The target was a LytR/AlgR family response regulator transcription factor from Arcicella.

Target sequence: MKNQKDSEREIVNVGVDKIEVSDIVMLQATINYTIIYMNNGKQYLSAKTIKSYETLCKKESFLRIHRSYIINSEYLTDYSFVNSYVILSNTMKASISRRCRNQFKMYYVQRKKRMATQK

Starting nanobody, numbered sequentially along the chain: QVQLVESGGGLVQTGDSLRLSCAASGRTDDVIFLGWFRQAPGKERELVAAINTRTGTPYYADFAKGRFTISRDNAKNMLYLRMSSLKPEDTAVYYCAAIERTLGEVGIVVTEYWGQGTQVTVSS

Backbone model:
């Protein structure tokens, strides 16, 4: 079970839209903009680069796994160890960079242990 | 496989309005956004406005809010940018863009199609 924070919902502004951080499934970088994928199937386009969103990775669930991807592991549905990619709840695949592979394996193992002991 | 042709640029004065047009052709089935980007000399290309092709929802950079309006005519495959209250800092080459998302064997592939660009120059 995911722990909710007790004080305030965290909000990110994307243009005029206010979106809840917990509803973000994945952020995908291109050269000078970012596509933000939500749990309800909506997509937002941000004029900011993905680097500006790296502060989300201060949260335990958000991981920069590729120069092009920040994922929210709360929406992780599958992980291919052999092929070094993840599948998220929106059915999208995201590759894990070579540099991030070992760190992600360690994170995934610990996440599975935590999920197995928390209900 | 998407072709984009911009028009409507030119030299205008501060405070003027201008409408840019973009004709899109080719295969657009996997295009998730249509948009306008701009590039001033010595600067990186930046988003001005985009529209979600499924929902019609517009997105604007902060500098464009209240001054620029993006719109689409699906029947004519046209994308427009109406710019008002133009300022010298809006001087740039404006590019029409189509953002295509496909699922690759590993990961998501984003492909950007670009027009040739149209110059907008705003004099003081």
């Amino acid at each position: 079970m995911k722990n909710q924070k007790d004080s305030e919902r965290e909000i990110v502004n994307v243009g005029v839209d206010k979106i809840e951080v917990s509803d973000i499934v994945m952020l995908q970088a291109t050269i000078n903009y970012t596509i933000i994928y939500m749990n309800n199937g909506k997509q937002y386009l941000s004029a900011k680069t993905i680097k500006s969103y790296e502060t989300l990775c201060k949260k335990e669930s958000f991981l920069r796994i590729h120069r092009s991807y920040i994922i929210n592991s709360e929406y992780l549905t599958d992980y291919s160890f052999v092929n070094s990619y993840v599948i998220l709840s929106n059915t999208m695949k995201a590759s894990i960079s070579r540099r991030c592979r070992n760190q992600f394996k360690m994170y995934y193992v610990q996440r599975k242990k935590r999920m197995a002991t928390q209900k | 496989q998407v072709q984009l042709v911009e028009s409507g640029g030119g030299l205008v004065q501060t405070g003027d309005s201008l409408r840019l047009s973009c004709a899109a052709s080719g295969r657009t089935d996997d295009v998730i956004f249509l948009g306008w980007f701009r590039q001033a000399p010595g600067k990186e290309r930046e988003l001005v406005a985009a529209i979600n092709t499924r929902t019609g929802t517009p997105y604007y950079a902060d500098f464009a809010k209240g001054r620029f309006t993006i719109s689409r005519d699906n029947a004519k495959n046209m994308l427009y940018l109406r710019m008002s209250s133009l300022k010298p800092e809006d001087t740039a080459v404006y590019y029409c863009a189509a953002i295509e998302r496909t699922l690759g064997e590993v990961g998501i592939v984003v492909t950007e199609y670009w027009g040739q660009g149209t110059q907008v120059t705003v004099s003081s």

All structures and binding effects described here were computed, not measured.

## Round 1

Phe33Ala, in CDR1, was predicted to destabilize the complex. The binder's Phe33 had rested against target Ile35, Gln43, Tyr44 and Leu45, and the variant could not be placed reliably. A methyl group probably covered too little of this largely hydrophobic patch.

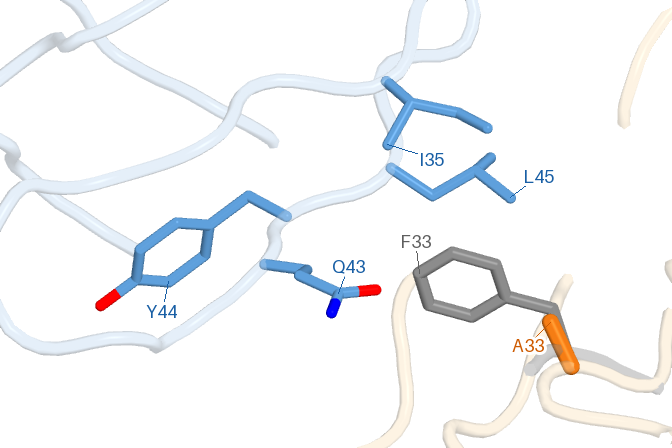
Phe33Ala overlaid on the earlier pose near target Ile35, Gln43, Tyr44 and Leu45, with the old side chain gray, the new one orange and target residues blue. Dashes in these pictures mark polar contacts in a single prediction; the description keeps to bonds found in a majority of the models.

## Round 2

The calculation disfavored Ile99Thr/Gly107Tyr, both in CDR3. Ile99 had packed against target Tyr33, while Gly107 had only grazed target Lys93 and Ala94. With the new pose uncertain, either lost nonpolar contact at 99 or crowding at 107 could have been responsible.

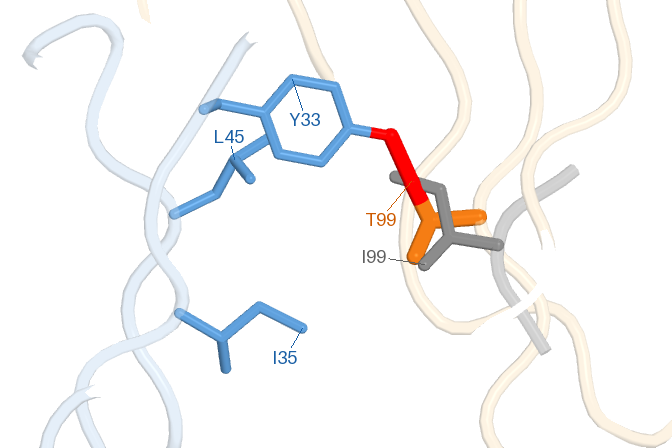
Ile99Thr beside target Tyr33, Ile35 and Leu45.

## Round 3

Ala50Val/Tyr59Asp, in CDR2, was also disfavored. Both original residues had touched target Leu45, and Tyr59 had also contacted target Tyr44 and hydrogen-bonded to the Gln43 backbone. No dependable pose emerged. Replacing an aromatic ring with a short, charged group may have hurt, though neither swap was tested alone.

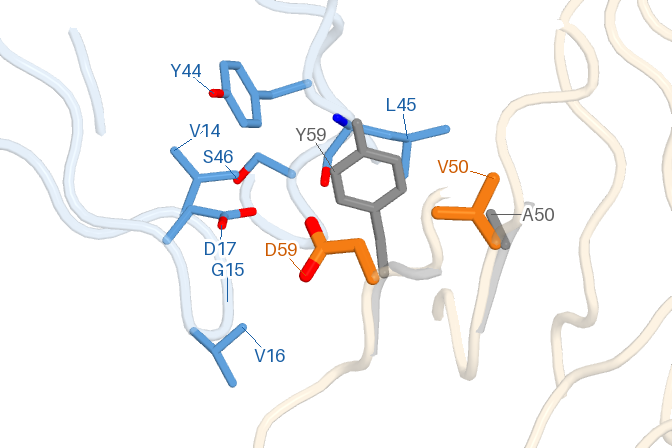
Ala50Val/Tyr59Asp overlaid on the earlier pose near target Val14 to Asp17 and Tyr44 to Ser46.

## Round 4

Val110Gln, in CDR3, was predicted to weaken the complex. Valine had sat against target Thr30 and Ile35, and the variant's placement was uncertain. A flexible amide presumably suited this spot less well than a compact hydrophobic group.

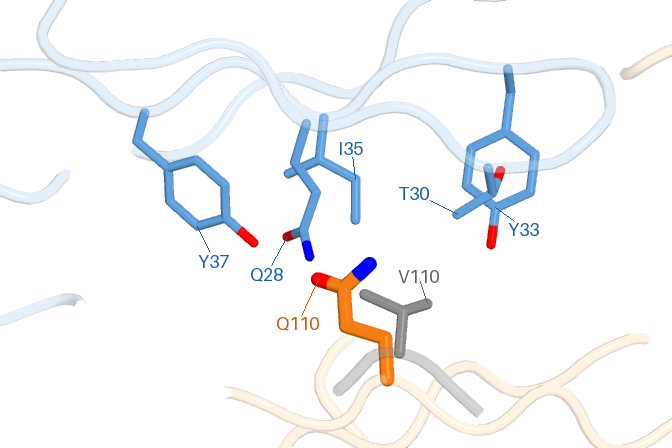
Val110Gln overlaid on the earlier pose near target Gln28, Thr30, Tyr33, Ile35 and Tyr37.

## Round 5

Arg101Ile/Val106Thr, in CDR3, was predicted to stabilize the complex and became the incumbent. Arg101 had only brushed target Tyr37 and Gln43, whereas isoleucine packed against target Ile35. Thr106 gave up valine's packing on target Tyr85 and Ser95, just skimming Lys93. Hydrogen bonds appeared from binder Asn52 to the target Gln43 backbone and from the binder Glu105 backbone to target Lys93. The hydrophobic contact at 101 plausibly helped, but the swaps were not separated.

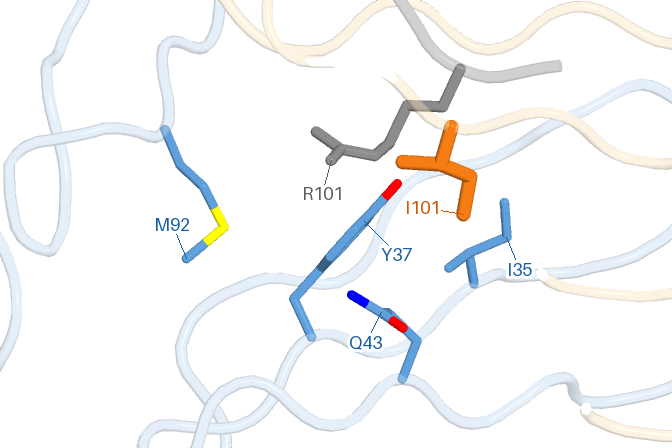
Arg101Ile among target Ile35, Tyr37, Gln43 and Met92.

## Round 6

Ile108Thr, in CDR3, was strongly favored by the calculation and was carried forward. Isoleucine had packed against target Tyr37 and Met92. Threonine lay against target Met26, Gln28 and Met92, and its hydroxyl hydrogen-bonded to the Lys93 backbone. Its own backbone bonded to target Gln28, Tyr69 and the Lys93 main chain.

Elsewhere, binder Ile101 reached target Tyr37, Leu103 met target Met92 and the Gly104 backbone bonded to target Lys93, while Ala50 left target Leu45. A smaller branched residue with a hydroxyl apparently let the loop settle against the target strand.

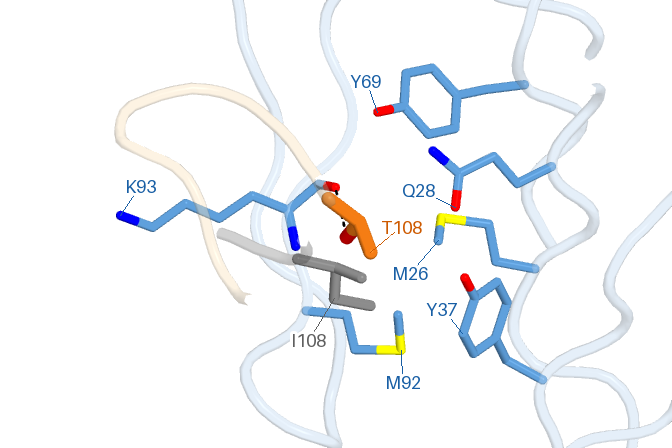
Ile108Thr among target Met26, Gln28, Tyr37, Tyr69, Met92 and Lys93.

## Round 7

Leu103Lys, in CDR3, left predicted stability about the same, so the incumbent stayed. Leucine had lain against target Met92 and Lys93, while lysine merely grazed Thr91. Binder Ala50 regained target Leu45, and Thr55 lost target Lys42. The leucine's packing seemed dispensable.

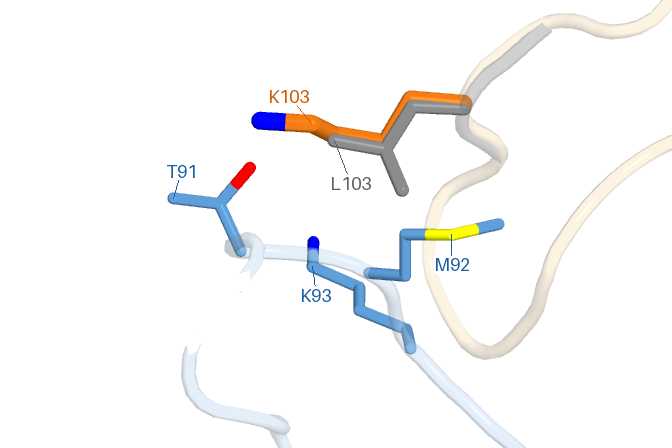
Leu103Lys near target Thr91, Met92 and Lys93.

## Round 8

Phe33Leu/Val110Leu/Glu112Pro was predicted to destabilize the complex severely. Binder Phe33 had covered target Gln43 to Leu45, Val110 had met target Thr30 and Ile35, and Glu112 in CDR3 had both packed against and hydrogen-bonded to target Tyr33. No reliable pose remained. Proline cannot supply that side-chain bond, and the leucines may have fitted poorly, but the blame could not be divided.

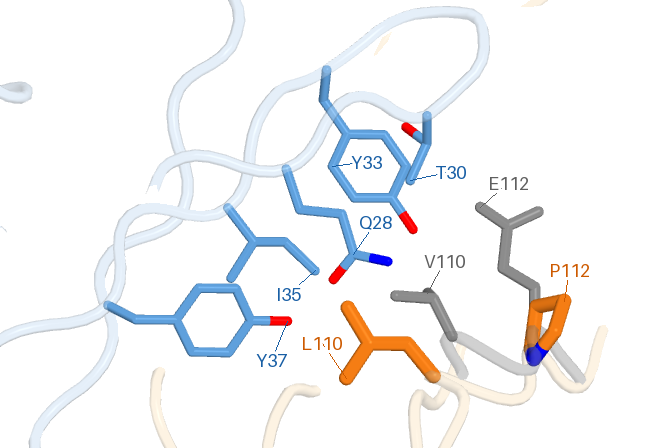
Val110Leu/Glu112Pro overlaid on the earlier pose near target Gln28, Thr30, Tyr33, Ile35 and Tyr37.

## Round 9

Leu103Ile was neutral in the calculation and was not kept. Isoleucine preserved the contacts with target Met92 and Lys93, while binder Thr55 again lost target Lys42. As with lysine, the side chain at 103 appeared to matter little.

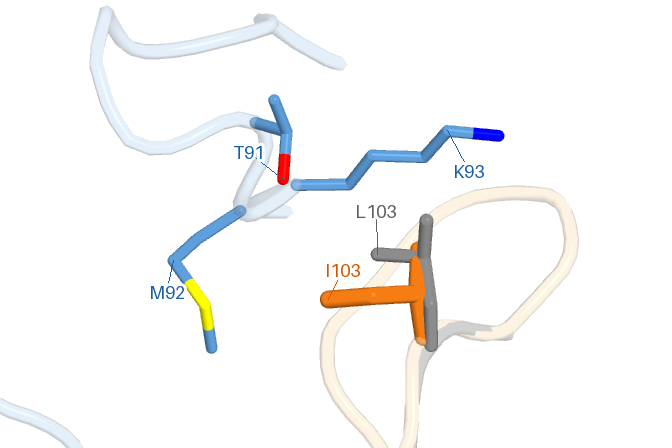
Leu103Ile near target Thr91, Met92 and Lys93.

## Round 10

The calculation favored Thr57Ser/Leu103Pro/Val110Ile, which became the incumbent. In CDR2, Ser57 hydrogen-bonded to target Asp17, which threonine had scarcely reached. Ile110 kept valine's contacts with target Thr30 and Ile35 and added Gln28. Pro103 made no lasting contact, and the binder Gly104 backbone lost its bond to target Lys93. Binder Phe33 gained target Ile35, and Tyr59 gained target Ala47. The new bond and fuller packing may together have outweighed the losses.

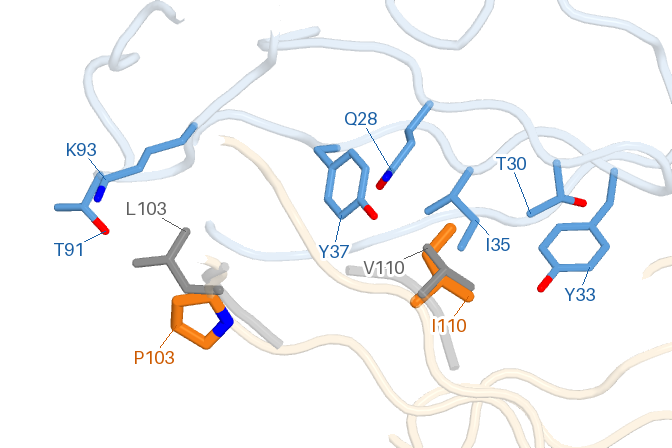
Leu103Pro/Val110Ile with target Gln28, Thr30, Ile35, Thr91 and Lys93.

## Round 11

Ser57Tyr/Gly104Lys was heavily disfavored. Tyr57 leaned on target Asp17 without serine's hydrogen bond, and Lys104 in CDR3, like glycine, hardly touched target Lys93. Binder Ile32 lost target Gln43, and Thr108 lost target Met26. The missing bond may have contributed, as may restricting a flexible glycine position or placing one lysine near another.

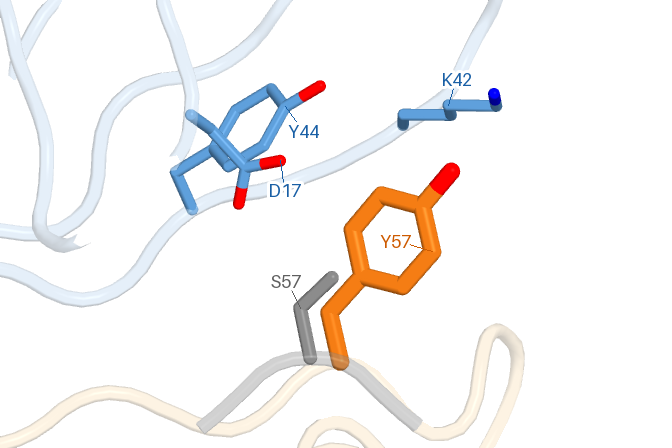
Ser57Tyr near target Asp17, Lys42 and Tyr44.

## Round 12

A large predicted destabilization followed Thr108Ile/Ile110Ala. Ile108 kept backbone bonds to target Gln28 and Lys93, but lost the hydroxyl's bond to Lys93 and the backbone bond to Tyr69. Its packing shifted from target Gln28 to Tyr37. Ala110 barely reached target Thr30 and Ile35, and binder Phe33 also lost Ile35. This agreed with round 6, although shrinking residue 110 probably added to the cost.

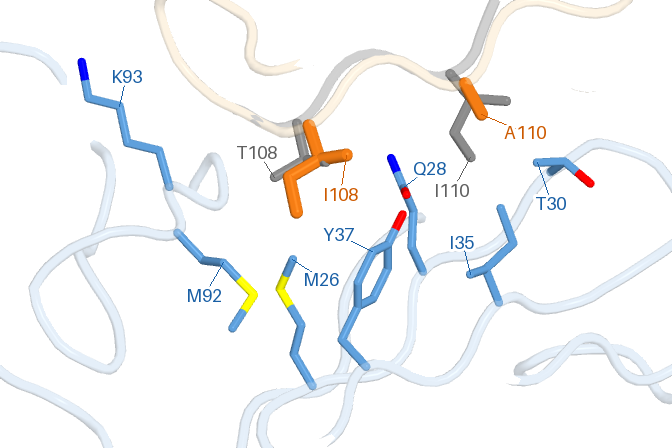
Thr108Ile/Ile110Ala among target Met26, Gln28, Thr30, Ile35, Tyr37, Met92 and Lys93.

## Round 13

Asn52Ser/Ser57Pro/Ile99Val was disfavored by the calculation. In CDR2, Ser52 lost asparagine's bond to the target Gln43 backbone, and Pro57 touched target Asp17 without bonding to it. Val99 still packed against target Tyr33. The lost CDR2 bonds were a likely cause, evidently not offset by binder Ala50 meeting target Leu45 or Thr106 bonding to target Ser95.

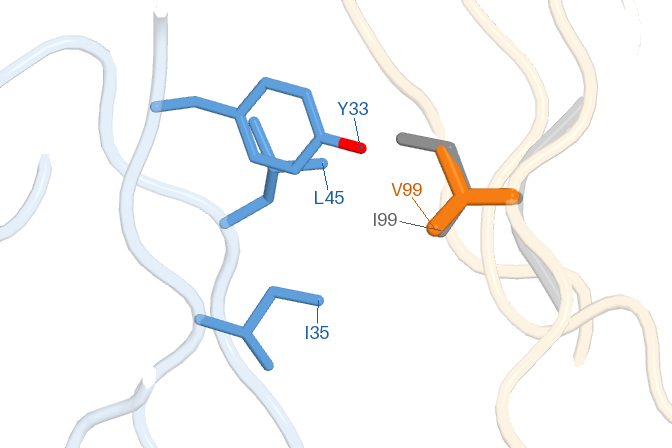
Ile99Val beside target Tyr33, Ile35 and Leu45.

## Round 14

Phe33Ile/Tyr59Asn/Gly107Met was predicted to weaken the complex greatly. Of phenylalanine's partners on the target, Ile33 retained only Leu45. Tyr59 had spanned target Val14, Gly15 and Leu45 to Ala47, bonding to the Ala47 backbone, whereas asparagine only bonded to the Leu45 backbone. Met107, like glycine, made only glancing contact. Despite small gains elsewhere, binder Ser57 lost its bond to target Asp17 and Ile101 left target Ile35. Removing both aromatic rings probably stripped away too much packing.

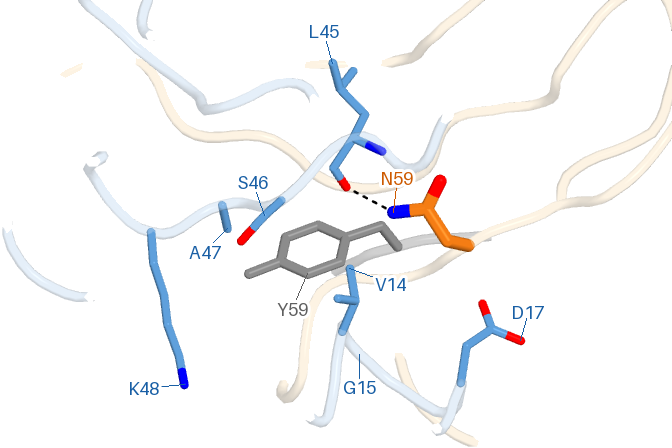
Tyr59Asn near target Val14, Gly15, Asp17 and Leu45 to Lys48.

## Round 15

The calculation strongly disfavored Ile101Phe/Gly104Ala. Phe101 added target Gln43 to isoleucine's contacts with Ile35 and Tyr37, while Ala104 lost glycine's faint touch on target Lys93. However, binder Ile32 left target Gln43, Phe33 left target Ile35, and Thr106 lost its main-chain bond with target Ser95. The ring may have displaced its neighbors, or the loop may have needed glycine at 104.

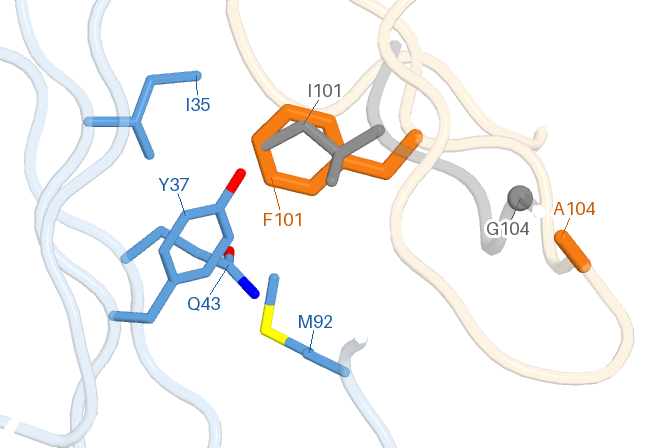
Ile101Phe/Gly104Ala with target Ile35, Tyr37, Gln43 and Met92.

## Round 16

Pro58Val, in CDR2, made no appreciable predicted difference and was not adopted. Proline had skimmed target Val16, and valine skimmed Asp17 instead, while binder Ile32 lost target Gln43. Position 58 seemed peripheral.

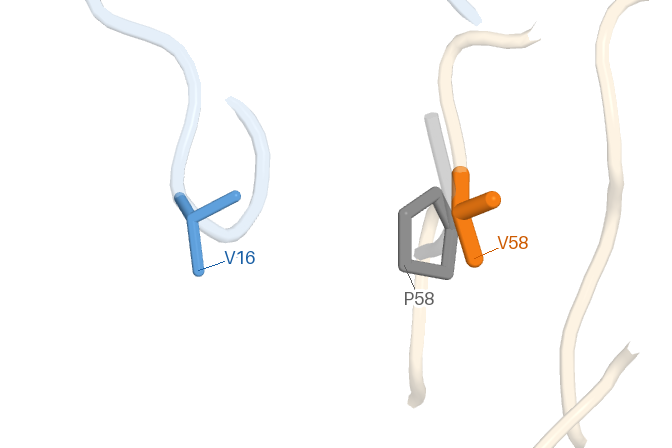
Pro58Val near target Val16.

## What the predictions favor

The best design came from round 10 and was strongly favored over the start, with a confidently modelled interface. It carried Thr57Ser/Arg101Ile/Leu103Pro/Val106Thr/Ile108Thr/Val110Ile.

Final sequence: QVQLVESGGGLVQTGDSLRLSCAASGRTDDVIFLGWFRQAPGKERELVAAINTRTGSPYYADFAKGRFTISRDNAKNMLYLRMSSLKPEDTAVYYCAAIEITPGETGTVITEYWGQGTQVTVSS

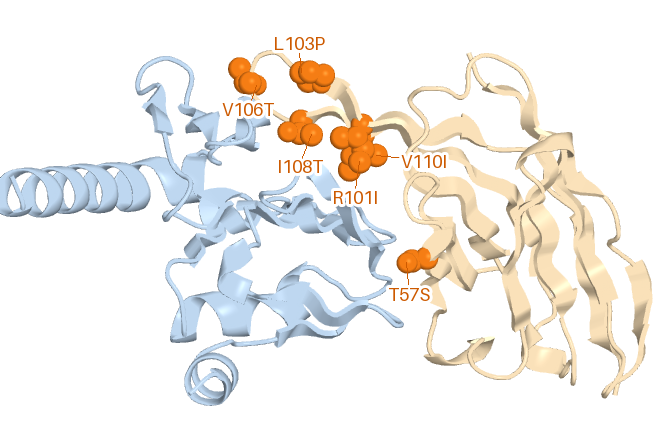
The final complex, with the target pale blue, the binder pale orange and side chains that differ from the start as orange spheres.

The predictions favor aromatic residues at binder 33 and 59, covering target Ile35 and Gln43 to Ala47, and branched hydrophobic residues at 101 and 110, flanking target Ile35. Threonine at 108 gave the clearest single gain, joining the binder's Thr106 in hydrogen bonding to the target strand from Lys93 to Ser95. Binder Asn52 and Ser57 supplied short polar groups for the target Gln43 backbone and Asp17. Binder Phe37, Ile99 and Glu112 surrounded target Tyr33, while framework Leu47 rested on target Leu45 and Ala47.

Binder positions 58 and 103 tolerated the swaps tried. The calculations argue against shrinking the aromatics, putting a polar or tiny residue at 110, enlarging 101 to a ring, removing the polar bonds at 52, 57, 108 and 112, or replacing Gly104 and Gly107. Most of these cautions rest on combined swaps, so they are less certain than the isolated results for Phe33Ala, Val110Gln and Ile108Thr.